Antibody Fv design against NAD kinase

The target is NAD kinase (nadK) from Syntrophomonas wolfei subsp. wolfei.

Target sequence: MKIILVNNRFKENTEKKAQEIAGQLSALNVEVIIDNGLDEPYAGTVDFIMVLGGDGTMLRAARRYGQRAIPVLGVNMGTVGFLSNIEINELAEYLPLILREEYSLEARMMLEVAVFQQQSLLTRVFCLNELLLRSNSPRMLSFALEISGQKLEPYRGDGLIVSTTTGSTAYSLSAGGPIADPQLDAFIVTPVASHIINKRPLVVSPEREISLHLLEEREAIIGIDGQIKMDFGAENRVLIKRAPHPLLMVNLKAKPFFTSIDRSLQRQ

Starting Fv, numbered sequentially along each chain: VH: QVQLVESGGGVVQPGRSLRLSCTASGFTFSNFGVHWVRQAPGKGLEWVAAISYEGSNKYYAESVKGRFTISRDNSKNILFLQMDSLRLEDTAVYYCAKDQLWFGRSSYGMDVWGQGTLVTFSS VL: DIQMTQSPSSVSASVGDRVTITCRASQGISSWLAWYQQKPGKAPKLLIYAARSLQSGVPSRFSGSGSGSDFTLTISSLQPEDFATYYCQQANSYPLTFGGGTKVEHK

Predicted structure:
Amino acid sequence: MKIILVNNRFKENTEKKAQEIAGQLSALNVEVIIDNGLDEPYAGTVDFIMVLGGDGTMLRAARRYGQRAIPVLGVNMGTVGFLSNIEINELAEYLPLILREEYSLEARMMLEVAVFQQQSLLTRVFCLNELLLRSNSPRMLSFALEISGQKLEPYRGDGLIVSTTTGSTAYSLSAGGPIADPQLDAFIVTPVASHIINKRPLVVSPEREISLHLLEEREAIIGIDGQIKMDFGAENRVLIKRAPHPLLMVNLKAKPFFTSIDRSLQRQ
Amino acid sequence: QVQLVESGGGVVQPGRSLRLSCTASGFTFSNFGVHWVRQAPGKGLEWVAAISYEGSNKYYAESVKGRFTISRDNSKNILFLQMDSLRLEDTAVYYCAKDQLWFGRSSYGMDVWGQGTLVTFSS
Amino acid sequence: DIQMTQSPSSVSASVGDRVTITCRASQGISSWLAWYQQKPGKAPKLLIYAARSLQSGVPSRFSGSGSGSDFTLTISSLQPEDFATYYCQQANSYPLTFGGGTKVEHK
């Protein structure tokens, strides 16, 4: 059995704990690959991914590995979020179940984001929470949103968020979007400080294609999961689809989403 | 340079068929929707048909629906218009035109046009 | 089909004049309107898209305005090369439709 152990190198406690867990797994004849974010994603075959840390570490793991159909377990290291399933002090209890593959999987929709410069693909990324388009100056953006060939009235304002239902509790929520059940597949399209009175958040079928481009030359930024940023201008376009594969989240311990909302949001 | 060149126009008899071609160069043809637009002598512009960048969506003016078929070959950078059951009112210069936005499924304006090919009738 | 009514059908003007051309859609088309210029024997040239966005390489004396169903193309100071026929075109929905054209000719 081969496992990737994902941690955040900038948190010393997670690095030491990752080495301890790797040692315990090696003693059980489990091969461990540590991914602390410094190196390229491991390209070889693996059976399981264990994420040590909060939602931010899970987001990085999802971007790196989420399209590979590998079970991913979130292990909380002290601060409860939306994406962890068990606590670090419970790992020893659940480790036999992990090794025997006695767990269920919950599918979480991801976005496939393709960014173009003129006619050329600049980058393709997959993300778990959201794409953010925002102004990078005091001036408003004027931009076009198209949903499956259907052009909406042009947007004017600070920007736009396209999120998954998992991302509904992230930036989309702060911008006025709804909390969505993460078991649903949908896009949530949330305007950011719109000057157009009738621009409300939209809930959109995951079968739709979404595109964005600027209608005027302005300095803008594309943000991905709040962790990747890239410049965006009048010669760029972004296309957004449901990713080919969902993130497969491991469920070892029941974690009721609706009764835990307030506790999880306190971390925001 | 970015270029569209139409061919296949000529003199035909009513009720016959004709196939127009448009060859694209200087840009990635498969990234763009493309259109046929016609102009009768001394008259205004009339949109005829469009096809999406991947070829899956086809649209027609009511005046040609059922008689004309738009298609594309992205491997050869060619747009086609098959015109069947031709009528005297189909007399026009036929232009091909590229839509300006890559990977768009709707129109944002036609930024590159060919010089056109003339379709006329003999008695 | 969305009908596009363009007026006037012709304008006699002199170099330096301000020229205004209007276009009305039979139903709302948001801001999805394009303007083209055509000279005799030539293909049309895109001037403006999305009602007000100036195409690259088009002189700034051309401007577009309007939304919904009423749109205007303005040439702020007519130049000798601007004598041509101008067409509006709705790009809101298929089938696409053009206005009847406005010929701007030398007085």

Nothing here is measured in an experiment; all structures and binding effects are computational predictions.

The first mutant combines heavy-chain G104A in CDR-H3 with light-chain W32Y in CDR-L1 and A50R in CDR-L2. The old residues have no assignable contacts, because the starting Fv cannot be placed reliably on the target. The mutant is an equally poor predicted binder, and the edits are dropped. An added methyl group, a smaller aromatic ring and a new positive charge together leave the placement unresolved.

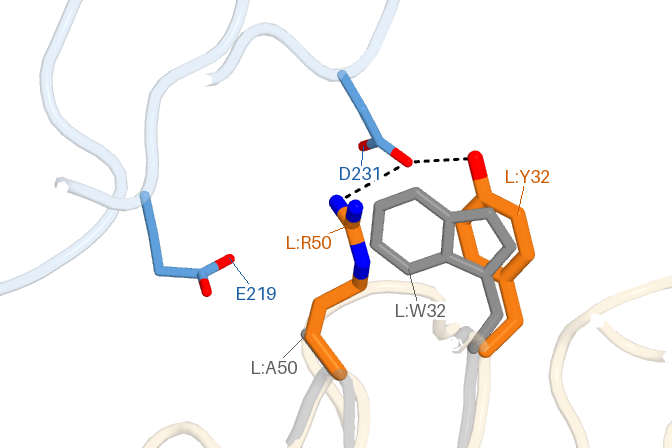
Light-chain W32Y and A50R with target E219 and D231, the parent overlaid on the mutant's pose; old side chains are gray, new ones orange and target residues blue. Here and below, any dashes link polar atoms that lie close in one sampled model; only those that persist from model to model count as bonds in the text.

Heavy-chain W102H in CDR-H3 is paired with light-chain A50F, again with no dependable contacts to start from. Predicted binding stays just as poor, so the starting Fv remains the parent sequence. Shrinking one aromatic side chain and adding another does not produce a defined interface.

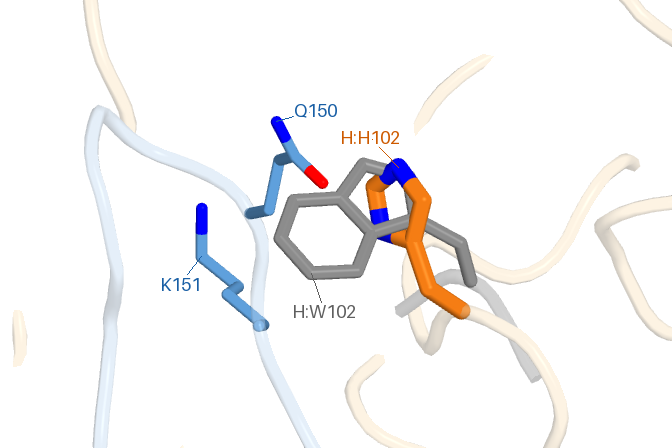
Heavy-chain W102H with target Q150 and K151, the parent overlaid on the mutant's pose.

The same unplaced parent receives heavy-chain S30Y and F32Y in CDR-H1, heavy-chain G104S, and light-chain N92H in CDR-L3. The modelled interface improves greatly, and all four edits enter the parent sequence. Heavy-chain Y32 lies against target Q119 and hydrogen-bonds to it, while heavy-chain S104 hydrogen-bonds to E146 on a target strand. Heavy-chain Y30 and light-chain H92 find no lasting partner. Serine in place of glycine may both restrain CDR-H3 and offer a donor to the carboxylate, but this mutant cannot separate the four contributions.

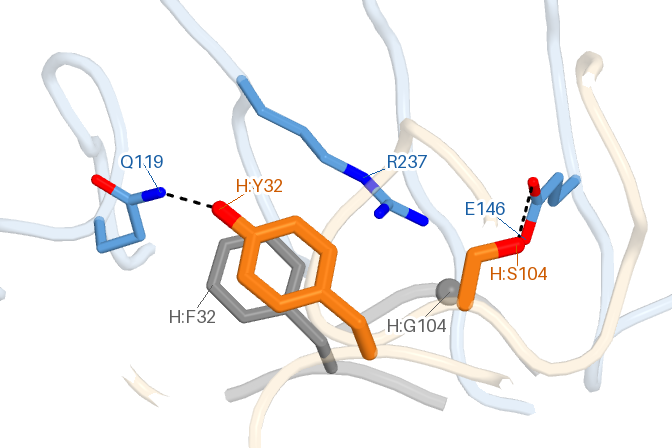
Heavy-chain G104S and F32Y with target Q119, E146 and R237.

Heavy-chain Y32F removes the hydroxyl from the ring that meets target Q119. It comes with heavy-chain G55A in CDR-H2 and light-chain H92N, both at positions without persistent target contact. Predicted affinity is about level, and the parent sequence stands. Heavy-chain F32 still rests on target Q119, and neighbouring heavy-chain N31 now supplies a hydrogen bond to it. Heavy-chain W102 gains contact with target E235, while heavy-chain L101 leaves target R237 and light-chain R52 loses a salt bridge to target E216. These shifts may roughly cancel.

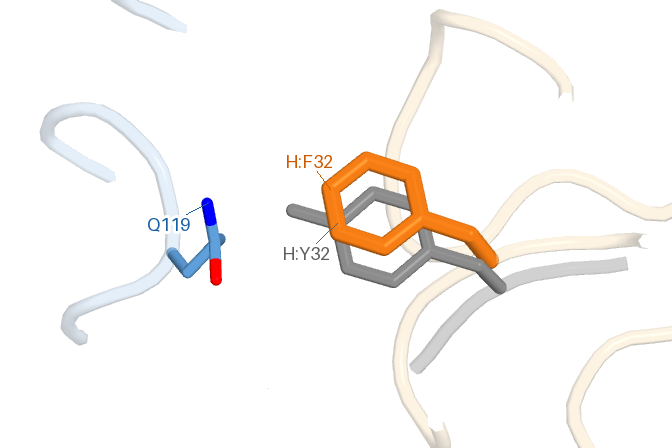
Heavy-chain Y32F with target Q119.

Heavy-chain Y32S, made alone, keeps a hydroxyl but removes the ring lying against target Q119. Predicted affinity falls sharply, and the edit is discarded. The Fv no longer has a reliable placement. Serine is probably too short to replace the ring, which may support the CDR-H1 conformation as well as covering the glutamine.

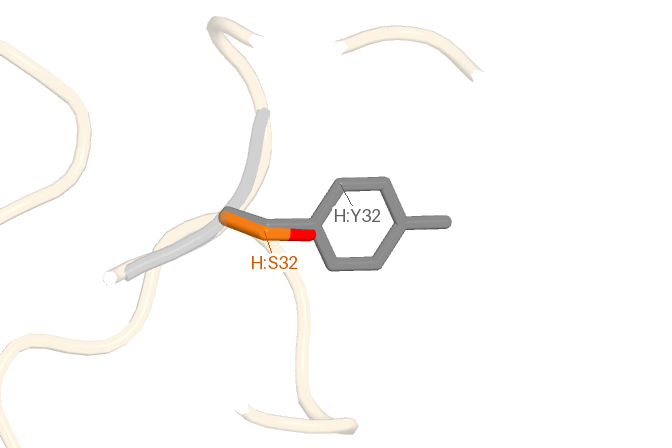
Heavy-chain Y32S, the parent overlaid on the mutant's pose, with no target residue near enough to draw.

Heavy-chain L101I and W102Y alter adjacent CDR-H3 residues. The leucine touches target H213 and R237. The tryptophan sits among target F116, Q118, Q119 and R237, hydrogen-bonding to the Q118 backbone and, through its own backbone, to R237. The modelled interface is neither better nor worse overall, and the pair is not kept. Both replacements preserve these contacts, and the tyrosine adds hydrogen bonds to the backbones of target F116, E235 and R237. Some packing is gained elsewhere, though light-chain S30 loses target E153. Extra hydrogen bonds need not bring a net gain, perhaps because they replace bonds to water.

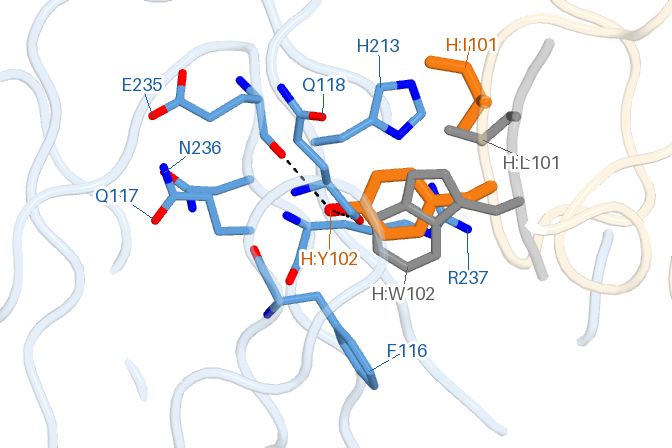
Heavy-chain W102Y and L101I with target F116, Q118, H213, E235 and R237.

Heavy-chain W102Y is next combined with light-chain H92N. The tryptophan occupies the patch around target F116 and R237, while the histidine has no regular partner. This mutant is a better predicted binder and becomes the parent sequence. Heavy-chain Y102 reproduces the tryptophan's packing and hydrogen bonds, and light-chain N92 only grazes target K151. The contacts do not explain the gain. Each edit has already appeared in a neutral mutant, so neither can take the credit alone.

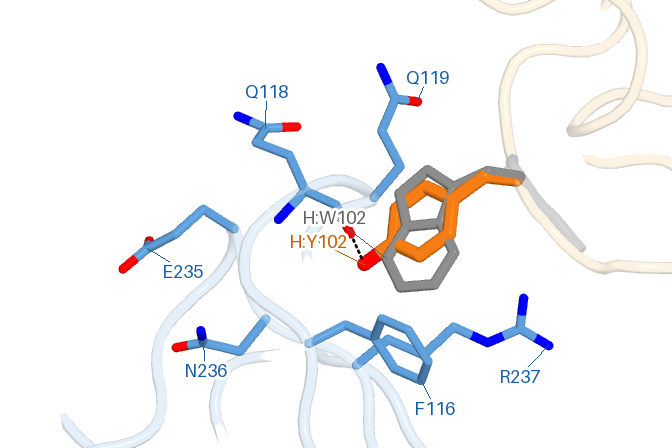
Heavy-chain W102Y with target F116, Q118, Q119 and R237.

Heavy-chain Y102W returns tryptophan to that patch, while light-chain S30R replaces a CDR-L1 serine touching target E153. Predicted affinity hardly moves, and neither edit is retained. The tryptophan makes the same contacts as the tyrosine. The arginine lies against target E153 and hydrogen-bonds to the backbone of target K151, but brings its positive charge near that lysine's, which may offset the benefit. Light-chain S31 gains hydrogen bonds to target E153, whereas heavy-chain F103 loses its hold on target F116 and R237, and heavy-chain S106 shifts its hydrogen bond from target K151 to the G149 backbone.

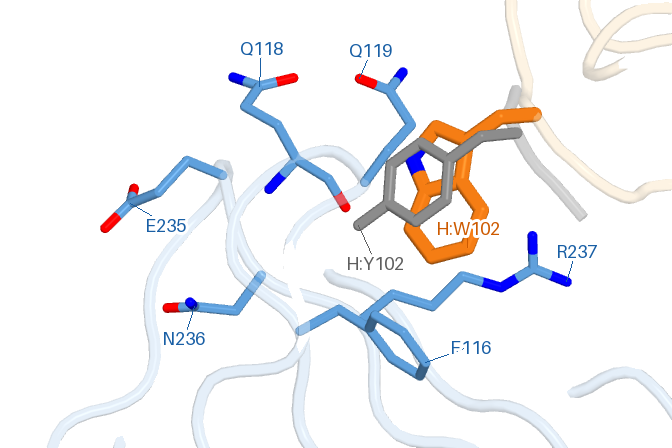
Heavy-chain Y102W with target F116, Q118, Q119 and R237.

Three heavy-chain edits come together in Y32F, Q100H and L101I. In the parent, the tyrosine bonds to target Q119, the glutamine has no stable target contact, and the leucine leans on target R237. The result is a comparable predicted binder, leaving the parent sequence unchanged. The phenylalanine stays against target Q119, the histidine finds no partner, and the isoleucine also reaches target H213. Packing grows elsewhere, but heavy-chain Y102 trades its bond to the target Q118 backbone for one to E235, and heavy-chain F103 loses its backbone bond to target R237. This looks like an even exchange.

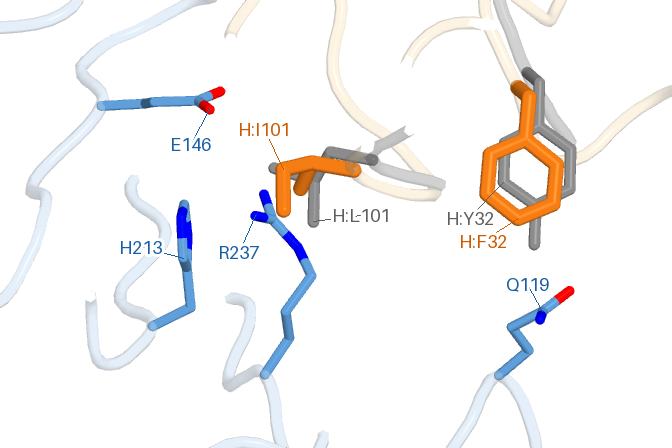
Heavy-chain L101I and Y32F with target Q119, E146, H213 and R237.

Heavy-chain N31Y is tried with light-chain W32Y and the light-chain framework edit Y49F. The asparagine only brushes target Q119, as the framework tyrosine does target L215. The tryptophan covers target K151, P154 and L215 and hydrogen-bonds to the L152 backbone. The modelled interface deteriorates severely, and the edits are set aside. No trustworthy placement survives from which to read new contacts. Loss of the broad indole is a plausible cause, although crowding from the new heavy-chain tyrosine or an effect of the framework edit cannot be excluded.

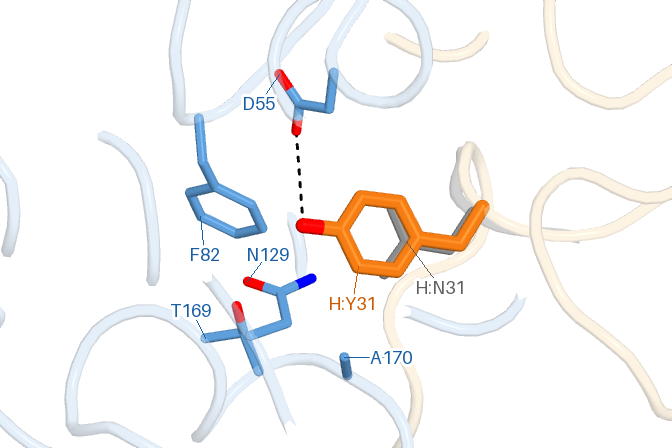
Heavy-chain N31Y with target D55, F82, N129, T169 and A170, the parent overlaid on the mutant's pose.

Heavy-chain Y32F is now made by itself, replacing the tyrosine that both touches and hydrogen-bonds to target Q119. The edit is predicted to boost binding slightly and joins the parent sequence. Phenylalanine keeps the packing without the hydrogen bond. Together with the serine result and the two neutral mutants containing this edit, that suggests the ring matters and the hydroxyl is dispensable.

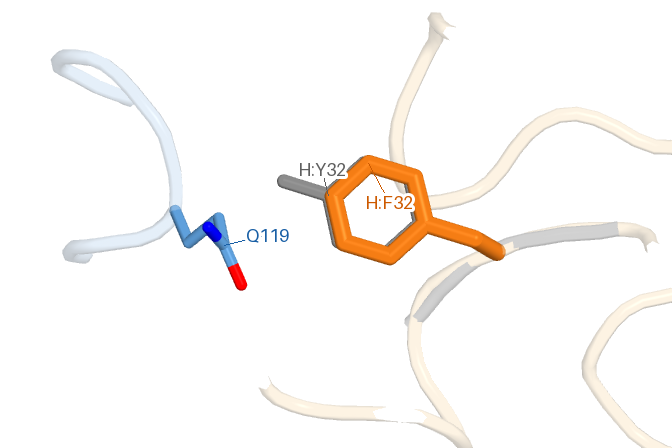
Heavy-chain Y32F beside target Q119.

Another mutant carries heavy-chain Y102Q and S104Y with light-chain W32A. In the parent, the tyrosine engages target Q118, Q119 and R237, the serine bonds to target E146, and the tryptophan meets target K151, L152 and P154. It is a far poorer predicted binder and is not carried forward. Its position on the target becomes uncertain. Removing two aromatic surfaces while putting a large ring at a small polar site could disrupt several contacts at once, so the damage cannot be assigned to one edit.

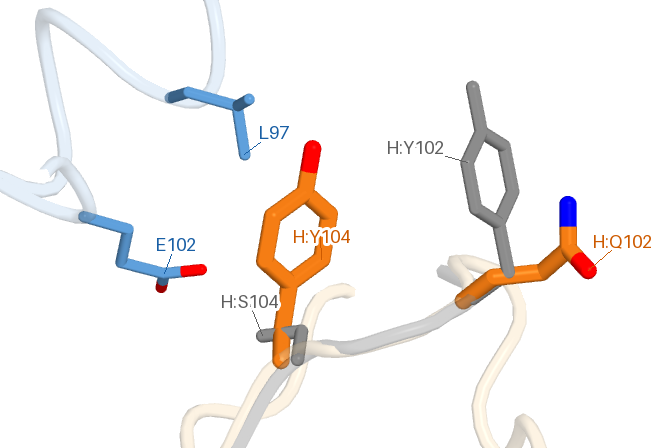
Heavy-chain Y102Q and S104Y with target L97 and E102, the parent overlaid on the mutant's pose.

Light-chain S30N changes only the serine resting against target E153. Predicted affinity rises slightly, and the parent sequence takes up the edit. The asparagine keeps that contact, while light-chain S31 gains side-chain and backbone hydrogen bonds to target E153 and light-chain W32 reaches target A144. The benefit may come from better seating of CDR-L1. The arginine mutant shows the same bonds from light-chain S31, but asparagine allows them without placing a positive charge beside target K151.

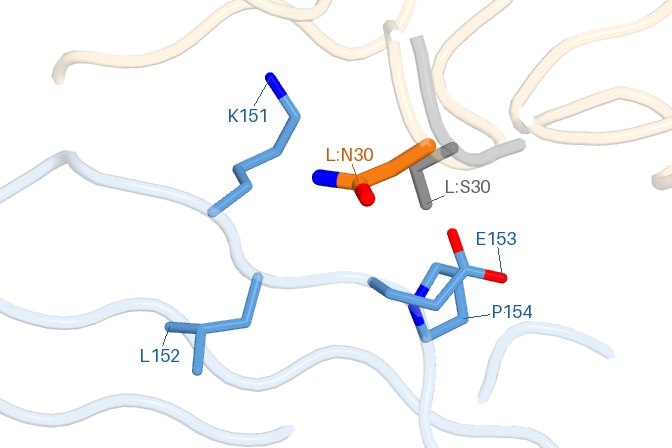
Light-chain S30N with target K151, L152, E153 and P154.

Heavy-chain S106D and light-chain S31H replace two interface serines. The first touches and hydrogen-bonds to target K151, and the second bonds to target E153 and lies against P154. The pair is predicted to diminish binding greatly, so both serines stay. The Fv loses its defined placement. Although aspartate might seem suited to a lysine, it could be repelled by nearby target E146, and histidine may not fit the serine's close hydrogen-bonding geometry. Either edit, or both, could be responsible.

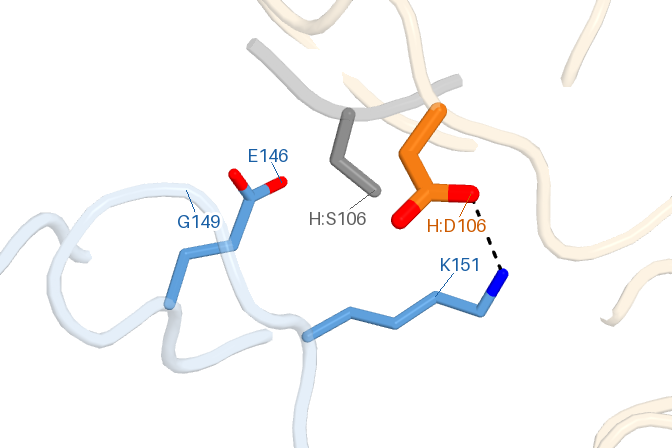
Heavy-chain S106D with target E146, G149 and K151.

The best design overall is the parent sequence as it now stands: VH: QVQLVESGGGVVQPGRSLRLSCTASGFTFYNFGVHWVRQAPGKGLEWVAAISYEGSNKYYAESVKGRFTISRDNSKNILFLQMDSLRLEDTAVYYCAKDQLYFSRSSYGMDVWGQGTLVTFSS VL: DIQMTQSPSSVSASVGDRVTITCRASQGINSWLAWYQQKPGKAPKLLIYAARSLQSGVPSRFSGSGSGSDFTLTISSLQPEDFATYYCQQANSYPLTFGGGTKVEHK

It differs from the start by heavy-chain S30Y, W102Y and G104S and light-chain S30N; heavy-chain F32 and light-chain N92 have returned to their original identities. It is a far better predicted binder than the starting Fv, although confidence in its modelled interface is only moderate.

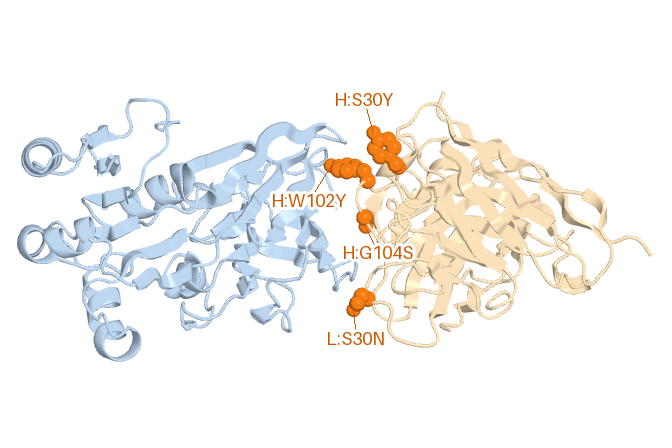
The whole final complex, with the target pale blue, the binder pale orange and side chains that differ from the start as orange spheres.

The predictions favor an interface centred on CDR-H3, with aromatic packing beside small polar residues. Heavy-chain position 102 suits tyrosine or tryptophan against target F116, Q118, Q119 and R237. It is flanked by leucine or isoleucine at heavy-chain 101 on target R237, and by heavy-chain F103 on target F116 and L239. Heavy-chain S104 and Y108 offer hydroxyls to target E146, heavy-chain S106 and the S107 backbone engage target K151, and heavy-chain R105 pairs with target E209, though none of these polar contacts is tested alone. In CDR-H1, heavy-chain position 32 calls for a ring against target Q119, with phenylalanine slightly ahead of tyrosine.

On the light chain, the predictions favor a neutral polar residue at position 30, preferably asparagine, with S31 bonded to target E153 and W32 spread over the target loop from K151 to P154. The clearest thing to avoid is losing the ring at heavy-chain 32. Combined edits also argue, less directly, against shrinking light-chain W32, removing the ring at heavy-chain 102, or putting bulk or charge in place of the interface serines at heavy-chain 104 and 106 and light-chain 31.